# Editing an antibody against a DUF1488 protein

The target is a DUF1488 family protein from Xanthomonadaceae, and the binder is an antibody Fv.

Target sequence: MNAIFTGKGTETLEGYSFQVRFLGREIACLVSSEALQDIDPENRFNSAEQQFLANQRHFVDQAERTIIAAIPAAVRVA

Starting design: VH: EVQLQQSGAELVKPGASVKLSCTSSGFTSTRIYVQWVKQRPEEGLEWIGRIRPSNGKTKYDPKFQGKATITVDTSSNTAYLQLNSLTSEDTALYYCTRLRVLLDSLKEYWGQGTLVTVSA VL: DIQMTQSPASLSASVGETVTITCRASGNIVNALSWFQQKQGKSPQLLVYSASNLADGVPSRFSGSGSGTQYSLKINSLQPEDFGTYYCQHGLNLIRTFGGGTKLEIK

Backbone model:
């Protein structure tokens, strides 16, 4: 089951806040302006939303990996 | 001085492999992608792929999966493009390119191109 | 996957004219679009990035515009040094794809 961007997001002072649906839940995620610009400097003068949307797959995949890593070891099956 | 210097022209036989090089000078960050672009004679530009030198991660156009391998040696500031199983369709000029981020703009630097000729 | 159509494939114009080259995408590319110029026998040069921002050193007679699925490069007051081939390039998901190119010839 892959994380999916719900289409809900907003620009913040720190970067871009966005919602993913994963494991039957809606989870709030944040990508920093620094991370947006590091991934694709050619878009750095676009808005944070445009930078996120241009590389949405990358940031959603990163969010998924972060969510999985946050699951306690006692719950995860090896 | 910011510069990308590419290796010399190659004449190779079908079925062989070739490894092209692109040496950067004047770039201070290993986070700046190196990209490769193909141009066949009298044809347009085709983006091959990119590598981030700091972590070695690559991205390829699907058309070049299995054909091209991009690697980097950060100690010599040199990126490489290896092309496998050469055919006449691989006869082309190959460019490397890197972006430089300026305060209020961007500048993109291109190598001079390396001609690869695949001939029986 | 998003497909790009660049038009026209070729264009003849006189010095002093204004020309417009267009790229259309099959889906929204969110201003992740660049324009390149390639003069015969030379490496390509970046002209415009993020749809409308001029790269360093590019003359102001060049301008990019557009949003969503349709983008344009405009060259005001065409100069002899402007002939060559122009390419758009979209840049979603860290993949880059060049358009088919527009060959600009001076009458």
């Amino acid at each position: 089951m892959n994380a999916i961007f719900t289409g809900k997001g907003t620009e913040t002072l720190e970067g871009y806040s966005f919602q993913v649906r994963f494991l039957g839940r809606e989870i709030a995620c944040l990508v920093s302006s620094e991370a947006l610009q590091d991934i694709d400097p050619e878009n750095r003068f676009n808005s944070a939303e445009q930078q996120f949307l241009a590389n949405q797959r990358h940031f959603v995949d990163q969010a998924e990996r972060t969510i999985i890593a946050a699951i306690p070891a006692a719950v995860r099956v090896a | 001085e910011v510069q990308l210097q590419q290796s010399g022209a190659e004449l190779v036989k079908p079925g062989a492999s070739v490894k092209l090089s692109c040496t950067s000078s004047g770039f201070t960050s290993t986070r700046i992608y190196v990209q490769w672009v193909k141009q066949r004679p009298e044809e347009g530009l085709e983006w091959i792929g990119r590598i981030r030198p700091s972590n070695g991660k690559t991205k390829y156009d699907p058309k070049f999966q299995g054909k091209a391998t991009i690697t980097v040696d950060t100690s010599s500031n040199t990126a490489y493009l290896q092309l496998n199983s050469l055919t006449s369709e691989d006869t082309a000029l190959y460019y490397c390119t890197r972006l430089r981020v300026l305060l209020d703009s961007l500048k993109e630097y291109w190598g001079q191109g390396t001609l690869v000729t695949v001939s029986a | 996957d998003i497909q790009m159509t660049q038009s026209p494939a070729s264009l003849s114009a006189s010095v002093g004219e204004t020309v417009t080259i267009t790229c259309r995408a099959s889906g929204n590319i969110v201003n992740a679009l660049s324009w390149f110029q390639q003069k015969q026998g030379k490496s390509p040069q970046l002209l415009v990035y993020s749809a409308s921002n001029l790269a360093d050193g590019v003359p102001s007679r060049f301008s990019g515009s557009g949003s969503g699925t349709q983008y344009s490069l405009k060259i005001n007051s065409l100069q002899p040094e402007d002939f060559g081939t122009y390419y758009c390039q979209h840049g979603l998901n860290l993949i880059r794809t060049f358009g088919g190119g527009t060959k600009l010839e001076i009458k």

Binder residues are labelled HC (heavy chain) or LC (light chain), and unlabelled residues belong to the target. Numbering runs sequentially along each chain.

The antibody starts out over a target loop, Asp40 to Asn46, and its flanking helices. HC Arg31 and HC Arg52 form salt bridges with Asp38, while LC Arg96 pairs with Asp40 and Glu42. CDR-H3 lies against Pro41, Glu42 and Arg44, and CDR-L1 and CDR-L3 reach the helix carrying Gln50, Leu53 and Ala54.

All structures here are computed, and every outcome reflects a model's score for the interface, unconfirmed by experiment. Each mutant is compared with the parent sequence, the best design so far.

## 1. HC Leu103Phe and Ser105Gly

The predicted effect of HC Leu103Phe with HC Ser105Gly is negative. These CDR-H3 positions only graze Arg44 and Phe45 in the parent sequence, yet the mutant has no reliable pose. The contacts do not explain why.

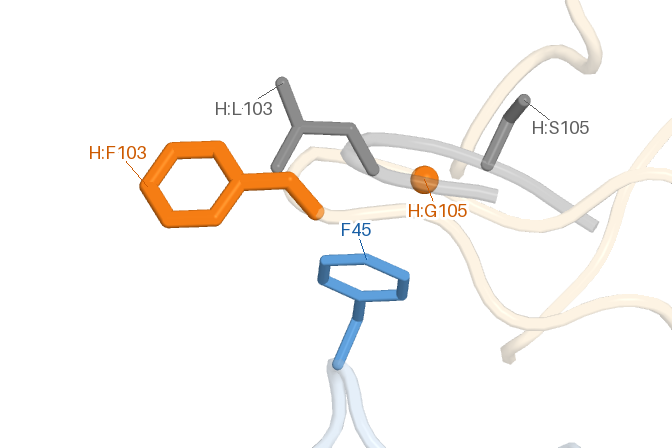
HC Leu103Phe and Ser105Gly near Phe45, with old side chains gray, new ones orange and target residues blue. Only one of the repeated predictions is pictured each time, with dashes for its possible hydrogen bonds; only those that persist from model to model count as bonds in the text.

## 2. HC Leu106Trp, LC Ala32Ser and Tyr49Ala

Together, HC Leu106Trp, LC Ala32Ser and LC Tyr49Ala leave the score about level, so the parent sequence stays. Shrinking framework residue LC Tyr49 removes its packing against Phe45, but HC position 106 switches from Glu42 to that ring, possibly compensating. LC Ser32 makes only glancing contacts.

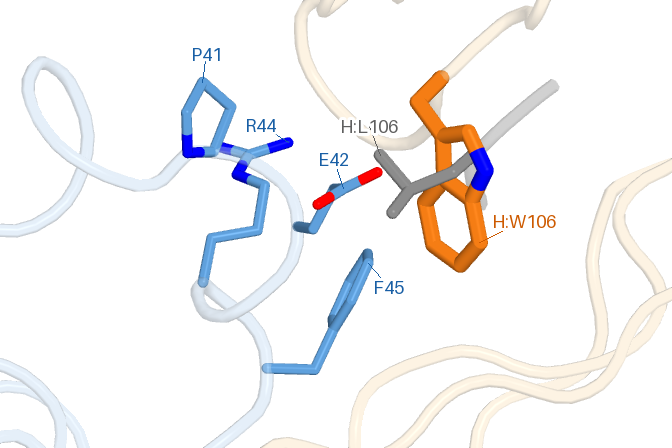
HC Leu106Trp with Pro41, Glu42, Arg44 and Phe45.

## 3. HC Arg52Leu and Leu106Phe

Combining HC Arg52Leu and HC Leu106Phe is expected to hurt badly. No dependable pose emerges. Leucine cannot reproduce the CDR-H2 arginine's salt bridge and hydrogen bond to Asp38, a plausible cause, though the other edit also alters a residue resting on Glu42.

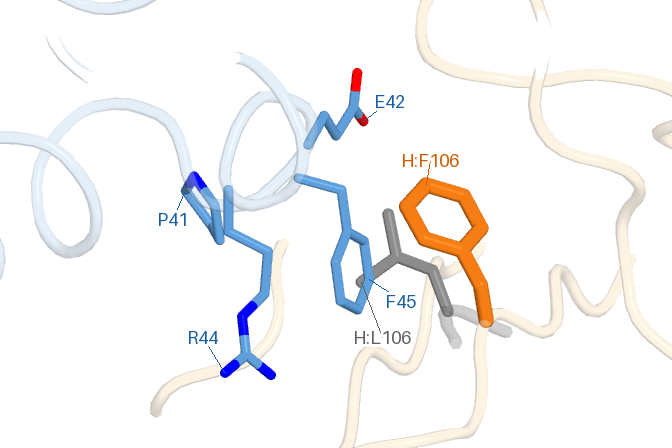
HC Leu106Phe with Pro41, Glu42, Arg44 and Phe45.

## 4. LC Ser50Asn and Arg96Thr

The mutant carrying LC Ser50Asn and LC Arg96Thr is far inferior by the score. Its placement is uncertain. The serine hydrogen-bonds to the Glu42 backbone in the parent sequence, and the arginine bridges Asp40 and Glu42. Neutral threonine probably leaves those acids short of a partner.

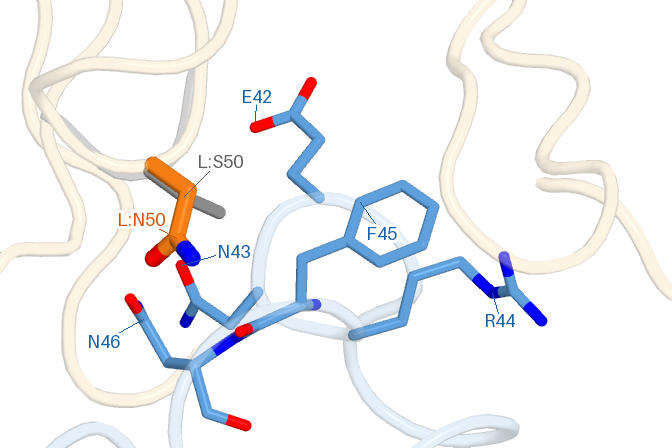
LC Ser50Asn, overlaid on the parent pose, beside Glu42 through Asn46.

## 5. HC Val101Leu and Leu103Glu

HC Val101Leu plus HC Leu103Glu is expected to help, and this mutant becomes the parent sequence. The longer HC Leu101 keeps its Arg44 contact and also reaches Pro41. HC Glu103 only brushes Arg44 and Phe45, though its charge may suit the arginine. HC Leu102 and HC Ser105 gain backbone hydrogen bonds to Arg44, suggesting a better-seated CDR-H3.

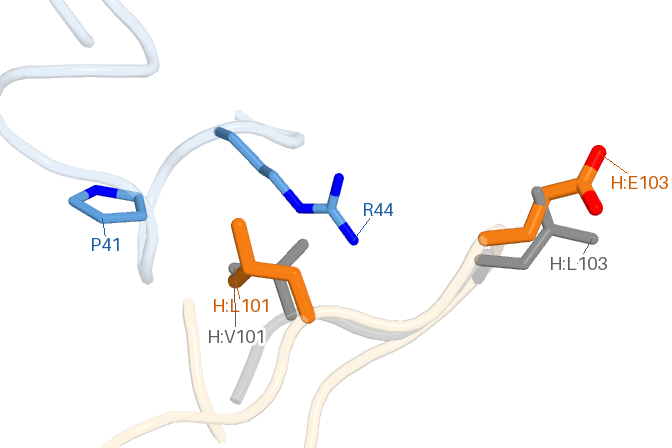
HC Val101Leu and Leu103Glu with Pro41 and Arg44.

## 6. LC Val30Tyr, Asn53Val and Leu92Tyr

For LC Val30Tyr, LC Asn53Val and LC Leu92Tyr, the predicted effect is positive, and all three are carried forward. LC Tyr30 covers Gln50 as well as Leu53 and Ala54, while LC Tyr92 retains the contact with Ala54. Broad rings may suit this partly nonpolar helix face. LC Val53 has no persistent contact here.

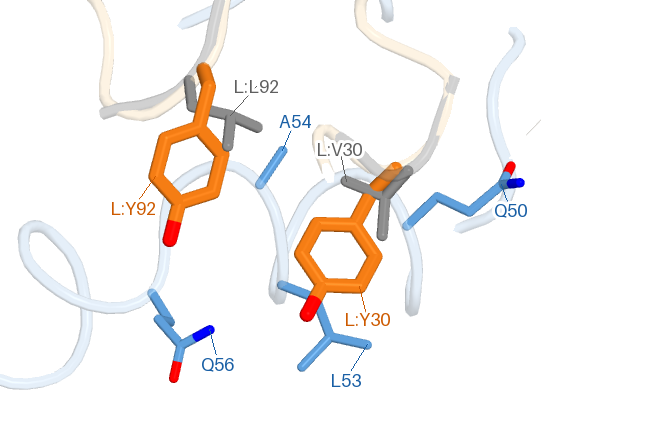
LC Val30Tyr and Leu92Tyr beside Gln50, Leu53, Ala54 and Gln56.

## 7. HC Leu102His and LC Asn93Tyr

Pairing HC Leu102His with LC Asn93Tyr has a strongly negative predicted effect. The histidine keeps the backbone bond to Arg44. The tyrosine, in CDR-L3, gains Arg57 and His58 but gives up the bond to Asn55. HC Arg50 and HC Arg52 also lose their bonds to the Ile39 and Asp38 backbone, which may outweigh the gains.

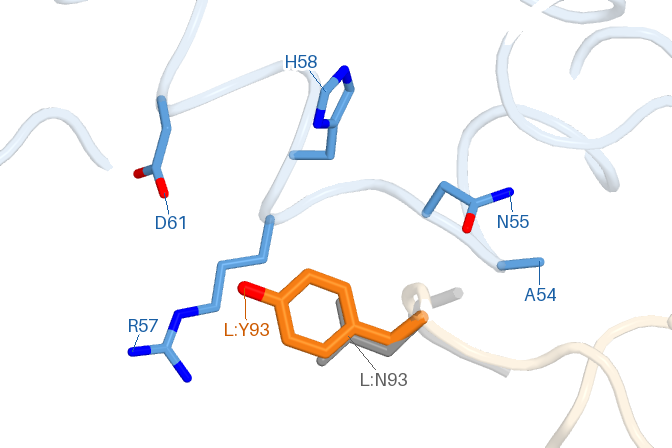
LC Asn93Tyr with Ala54, Asn55, Arg57, His58 and Asp61.

## 8. HC Leu102Glu and LC Ala32Arg

By the score, HC Leu102Glu with LC Ala32Arg is greatly inferior. The contacts give no clear reason: the Arg44 backbone bond survives, and the CDR-L1 arginine adds salt bridges to Asp40 and Glu42. It might crowd acids already served by LC Arg96, or a polar side chain may be unwelcome at HC position 102.

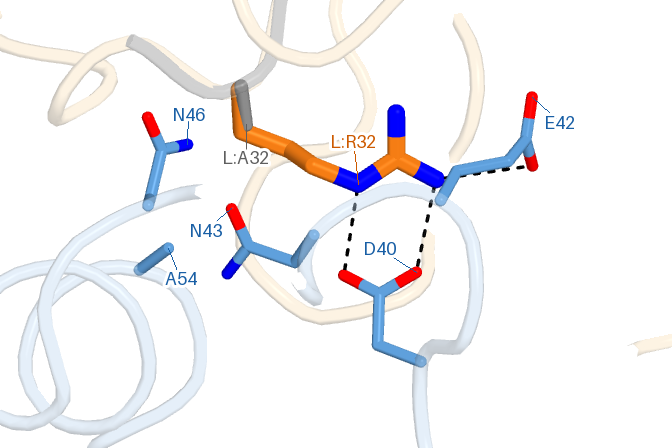
LC Ala32Arg among Asp40, Glu42, Asn43, Asn46 and Ala54.

## 9. HC Arg52Val, Leu99Val and LC Tyr30Met

A mutant with HC Arg52Val, HC Leu99Val and LC Tyr30Met is expected to suffer heavily. It finds no convincing pose. The edits remove a charged partner for Asp38, shorten the side chain on Pro41 and Glu42, and take a ring off the helix. Both replacements of HC Arg52 accompany an unresolved pose, although neither is isolated.

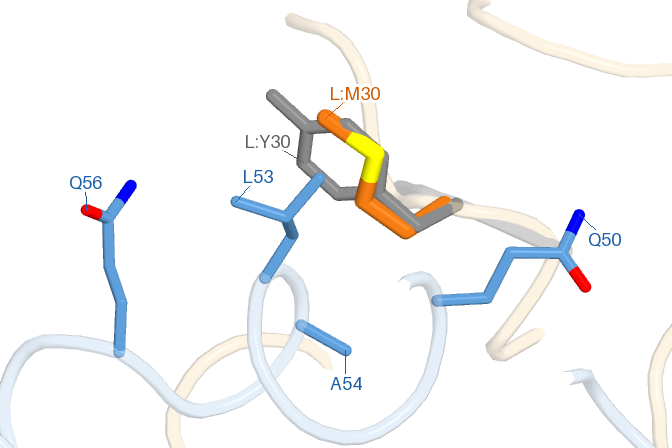
LC Tyr30Met near Gln50, Leu53, Ala54 and Gln56.

## 10. HC Glu103Leu and LC Tyr30Val

Reverting two positions through HC Glu103Leu and LC Tyr30Val is expected to hurt considerably. The valine reaches the same helix residues and the leucine still skims Arg44, while neighboring LC Asn31 loses its packing on Gln50. These small shifts explain little, but at least one reverted residue appears to matter.

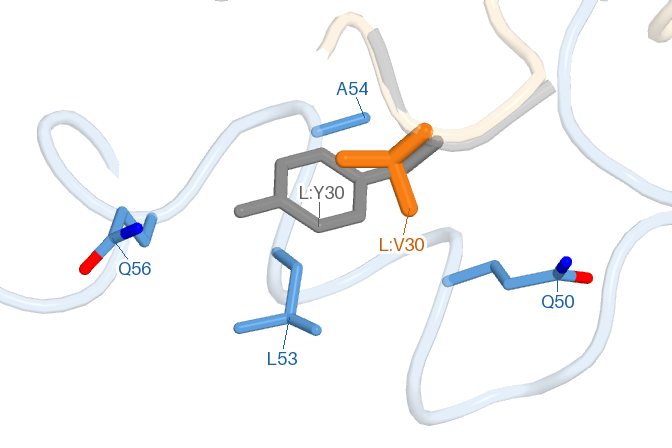
LC Tyr30Val facing Gln50, Leu53, Ala54 and Gln56.

## 11. HC Arg31Tyr, LC Tyr30Phe and Leu94Tyr

The predicted effect of HC Arg31Tyr, LC Tyr30Phe and LC Leu94Tyr is sharply negative. LC Phe30 preserves the helix contacts, but CDR-H1 loses its salt bridge to Asp38. LC Tyr94 keeps Ile39, His58 and the backbone bond to Asn55, yet no longer packs against that asparagine. Either loss could contribute.

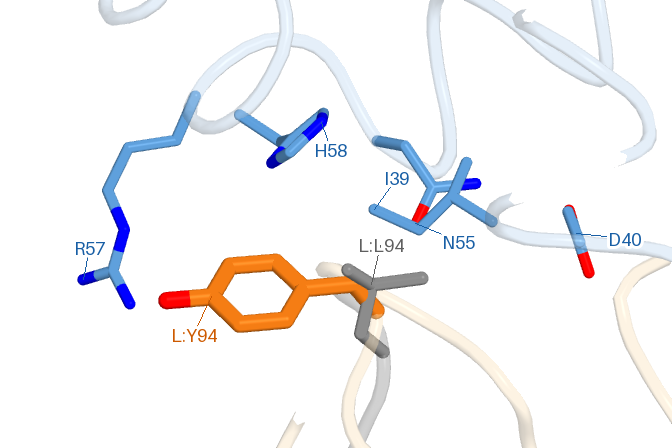
LC Leu94Tyr with Ile39, Asp40, Asn55, Arg57 and His58.

## 12. HC Leu106Phe and LC Leu94Phe

HC Leu106Phe together with LC Leu94Phe proves far inferior by the score. HC Phe106 still rests on Glu42, but a ring at LC position 94 again forfeits the Asn55 packing. HC Arg31 loses its Asp38 salt bridge, and HC Arg50 and HC Arg52 lose their bonds to the target backbone. Added bulk may unsettle the fit.

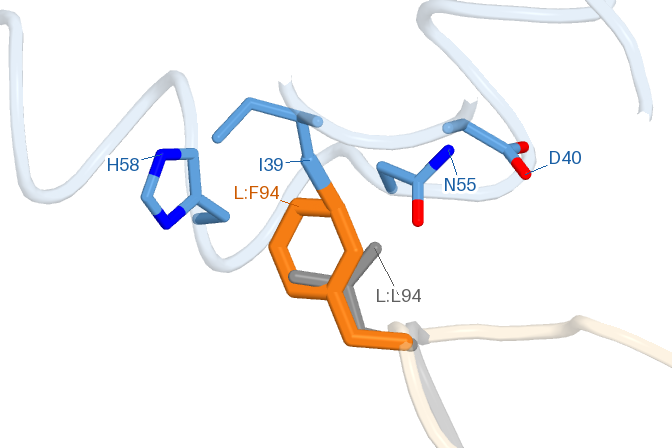
LC Leu94Phe with Ile39, Asp40, Asn55 and His58.

## 13. HC Tyr33Lys, LC Tyr92Trp and Leu94Val

With HC Tyr33Lys, LC Tyr92Trp and LC Leu94Val, the predicted effect is large and negative. The pose is unresolved. The original residues touch Pro41, Ala54 and the Ile39–Asn55–His58 patch, respectively. Blame cannot be divided, but leucine may fit that patch better than either valine or a ring.

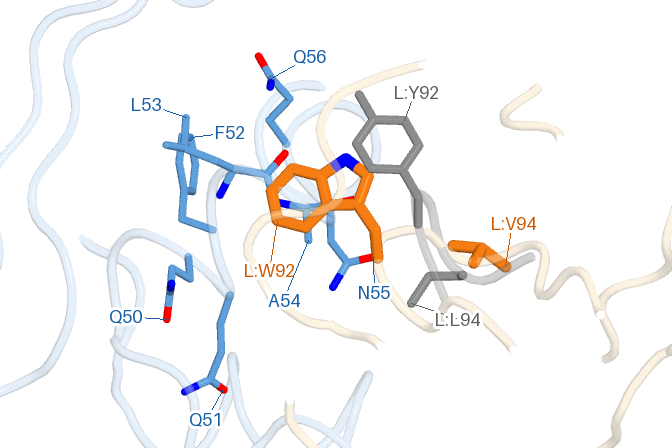
LC Tyr92Trp and Leu94Val, overlaid on the parent pose, along Gln50 through Gln56.

## 14. HC Arg50Leu and LC Tyr92Trp

Introducing HC Arg50Leu and LC Tyr92Trp is expected to do substantial harm. The tryptophan still meets Ala54, but the CDR-H2 leucine cannot donate arginine's hydrogen bond to the Ile39 backbone. The antibody shifts, separating LC Leu94 from Asn55 and breaking the salt bridge between HC Arg52 and Asp38. Either edit could drive the movement.

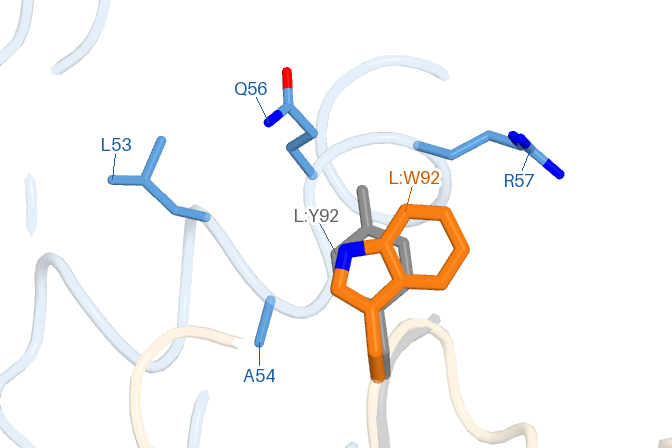
LC Tyr92Trp beside Leu53, Ala54, Gln56 and Arg57.

## 15. HC Glu108Lys and LC Asn31Gly

HC Glu108Lys with LC Asn31Gly is superior by the score and becomes the parent sequence. In CDR-H3, a glutamate uncomfortably near Glu42 gives way to a lysine that forms a salt bridge with it, the likeliest source of the gain. HC Gln35 also bonds to Glu42, while HC Leu106 lets go. LC Gly31 sheds the Gln50 packing but keeps its backbone bond to Asn46.

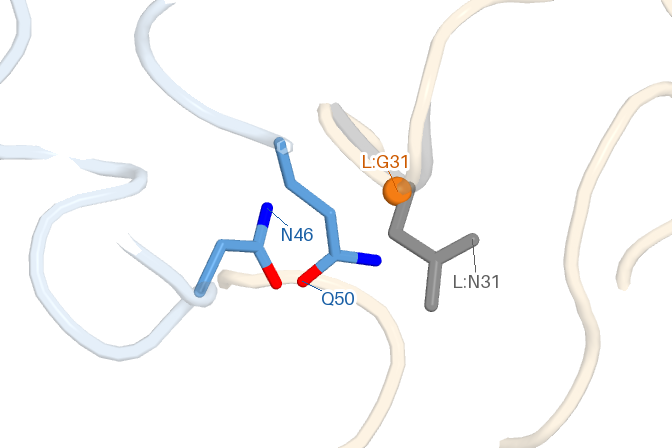
LC Asn31Gly next to Asn46 and Gln50.

## 16. HC Asp104Asn, Ser105Gly and LC Val53Asn

The combination of HC Asp104Asn, HC Ser105Gly and LC Val53Asn is expected to hurt. The edited positions keep their contacts with Arg44 and Phe45, though HC Gln35 loses its bond to Glu42. Polar asparagine may suit Phe45 less well than LC Val53, which now lies against the ring.

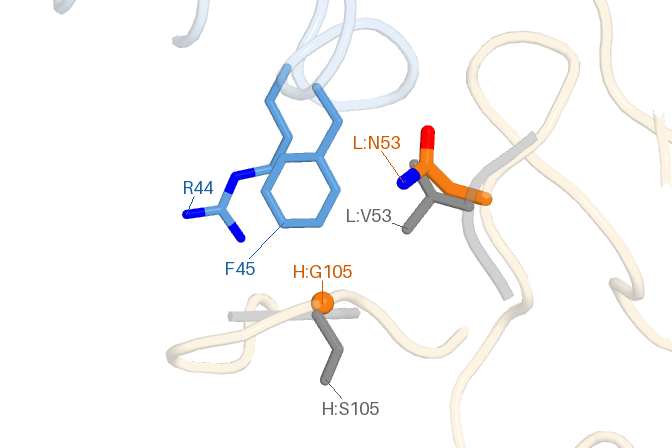
HC Ser105Gly and LC Val53Asn near Arg44 and Phe45.

## 17. HC Arg100Glu and Ser105Gly

HC Arg100Glu with HC Ser105Gly makes little predicted difference and is not kept. HC position 100 has no lasting target contact with either charge, and glycine preserves the backbone bond to Arg44. Glycine alone may therefore not explain the setbacks in mutants 1 and 16.

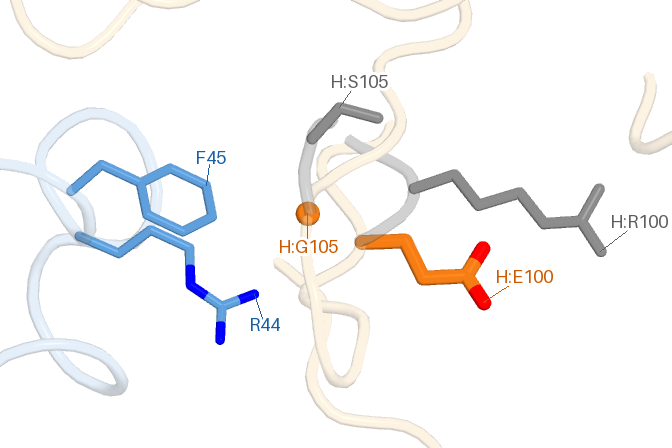
HC Arg100Glu and Ser105Gly with Arg44 and Phe45.

## What the predictions favor

The best design is mutant 15, far superior to the start by the score and with a confidently modelled interface. It carries HC Val101Leu, Leu103Glu and Glu108Lys, plus LC Val30Tyr, Asn31Gly, Asn53Val and Leu92Tyr.

Final design: VH: EVQLQQSGAELVKPGASVKLSCTSSGFTSTRIYVQWVKQRPEEGLEWIGRIRPSNGKTKYDPKFQGKATITVDTSSNTAYLQLNSLTSEDTALYYCTRLRLLEDSLKKYWGQGTLVTVSA VL: DIQMTQSPASLSASVGETVTITCRASGNIYGALSWFQQKQGKSPQLLVYSASVLADGVPSRFSGSGSGTQYSLKINSLQPEDFGTYYCQHGYNLIRTFGGGTKLEIK

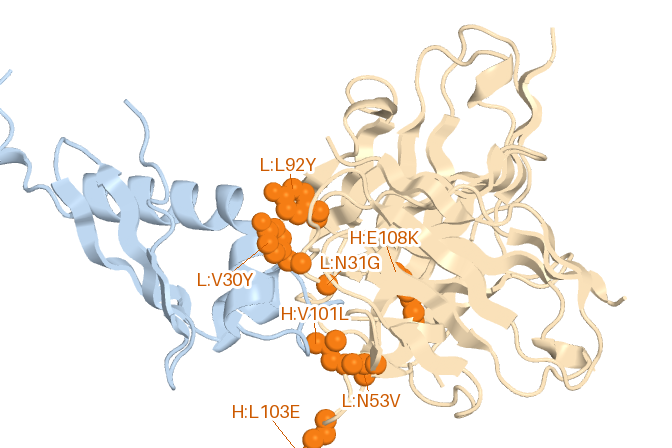
The final complex, with the target pale blue, the binder pale orange and side chains that differ from the start as orange spheres.

Because edits came in groups, preferences at single positions remain inferences. The predictions favor positive charge facing the target's acids: HC Arg31 and HC Arg52 at Asp38, LC Arg96 at Asp40 and Glu42, and HC Lys108 at Glu42. The target backbone is served by hydrogen bond donors, including HC Arg50 at Ile39 and LC Ser50 at Glu42.

Around this polar center, the models prefer well-fitted packing. HC Leu99 and HC Leu101 cover Pro41, LC Tyr49 and LC Val53 meet Phe45, and LC Tyr30 and LC Tyr92 lie along the helix at Ala54. LC Leu94 fills the patch between Ile39, Asn55 and His58.

The predictions argue against removing the interface arginines, leaving an acid beside Glu42, making HC Leu102 polar, or putting rings at LC positions 93 and 94. Extra salt bridges are no guarantee either, as the mutant with LC Arg32 shows.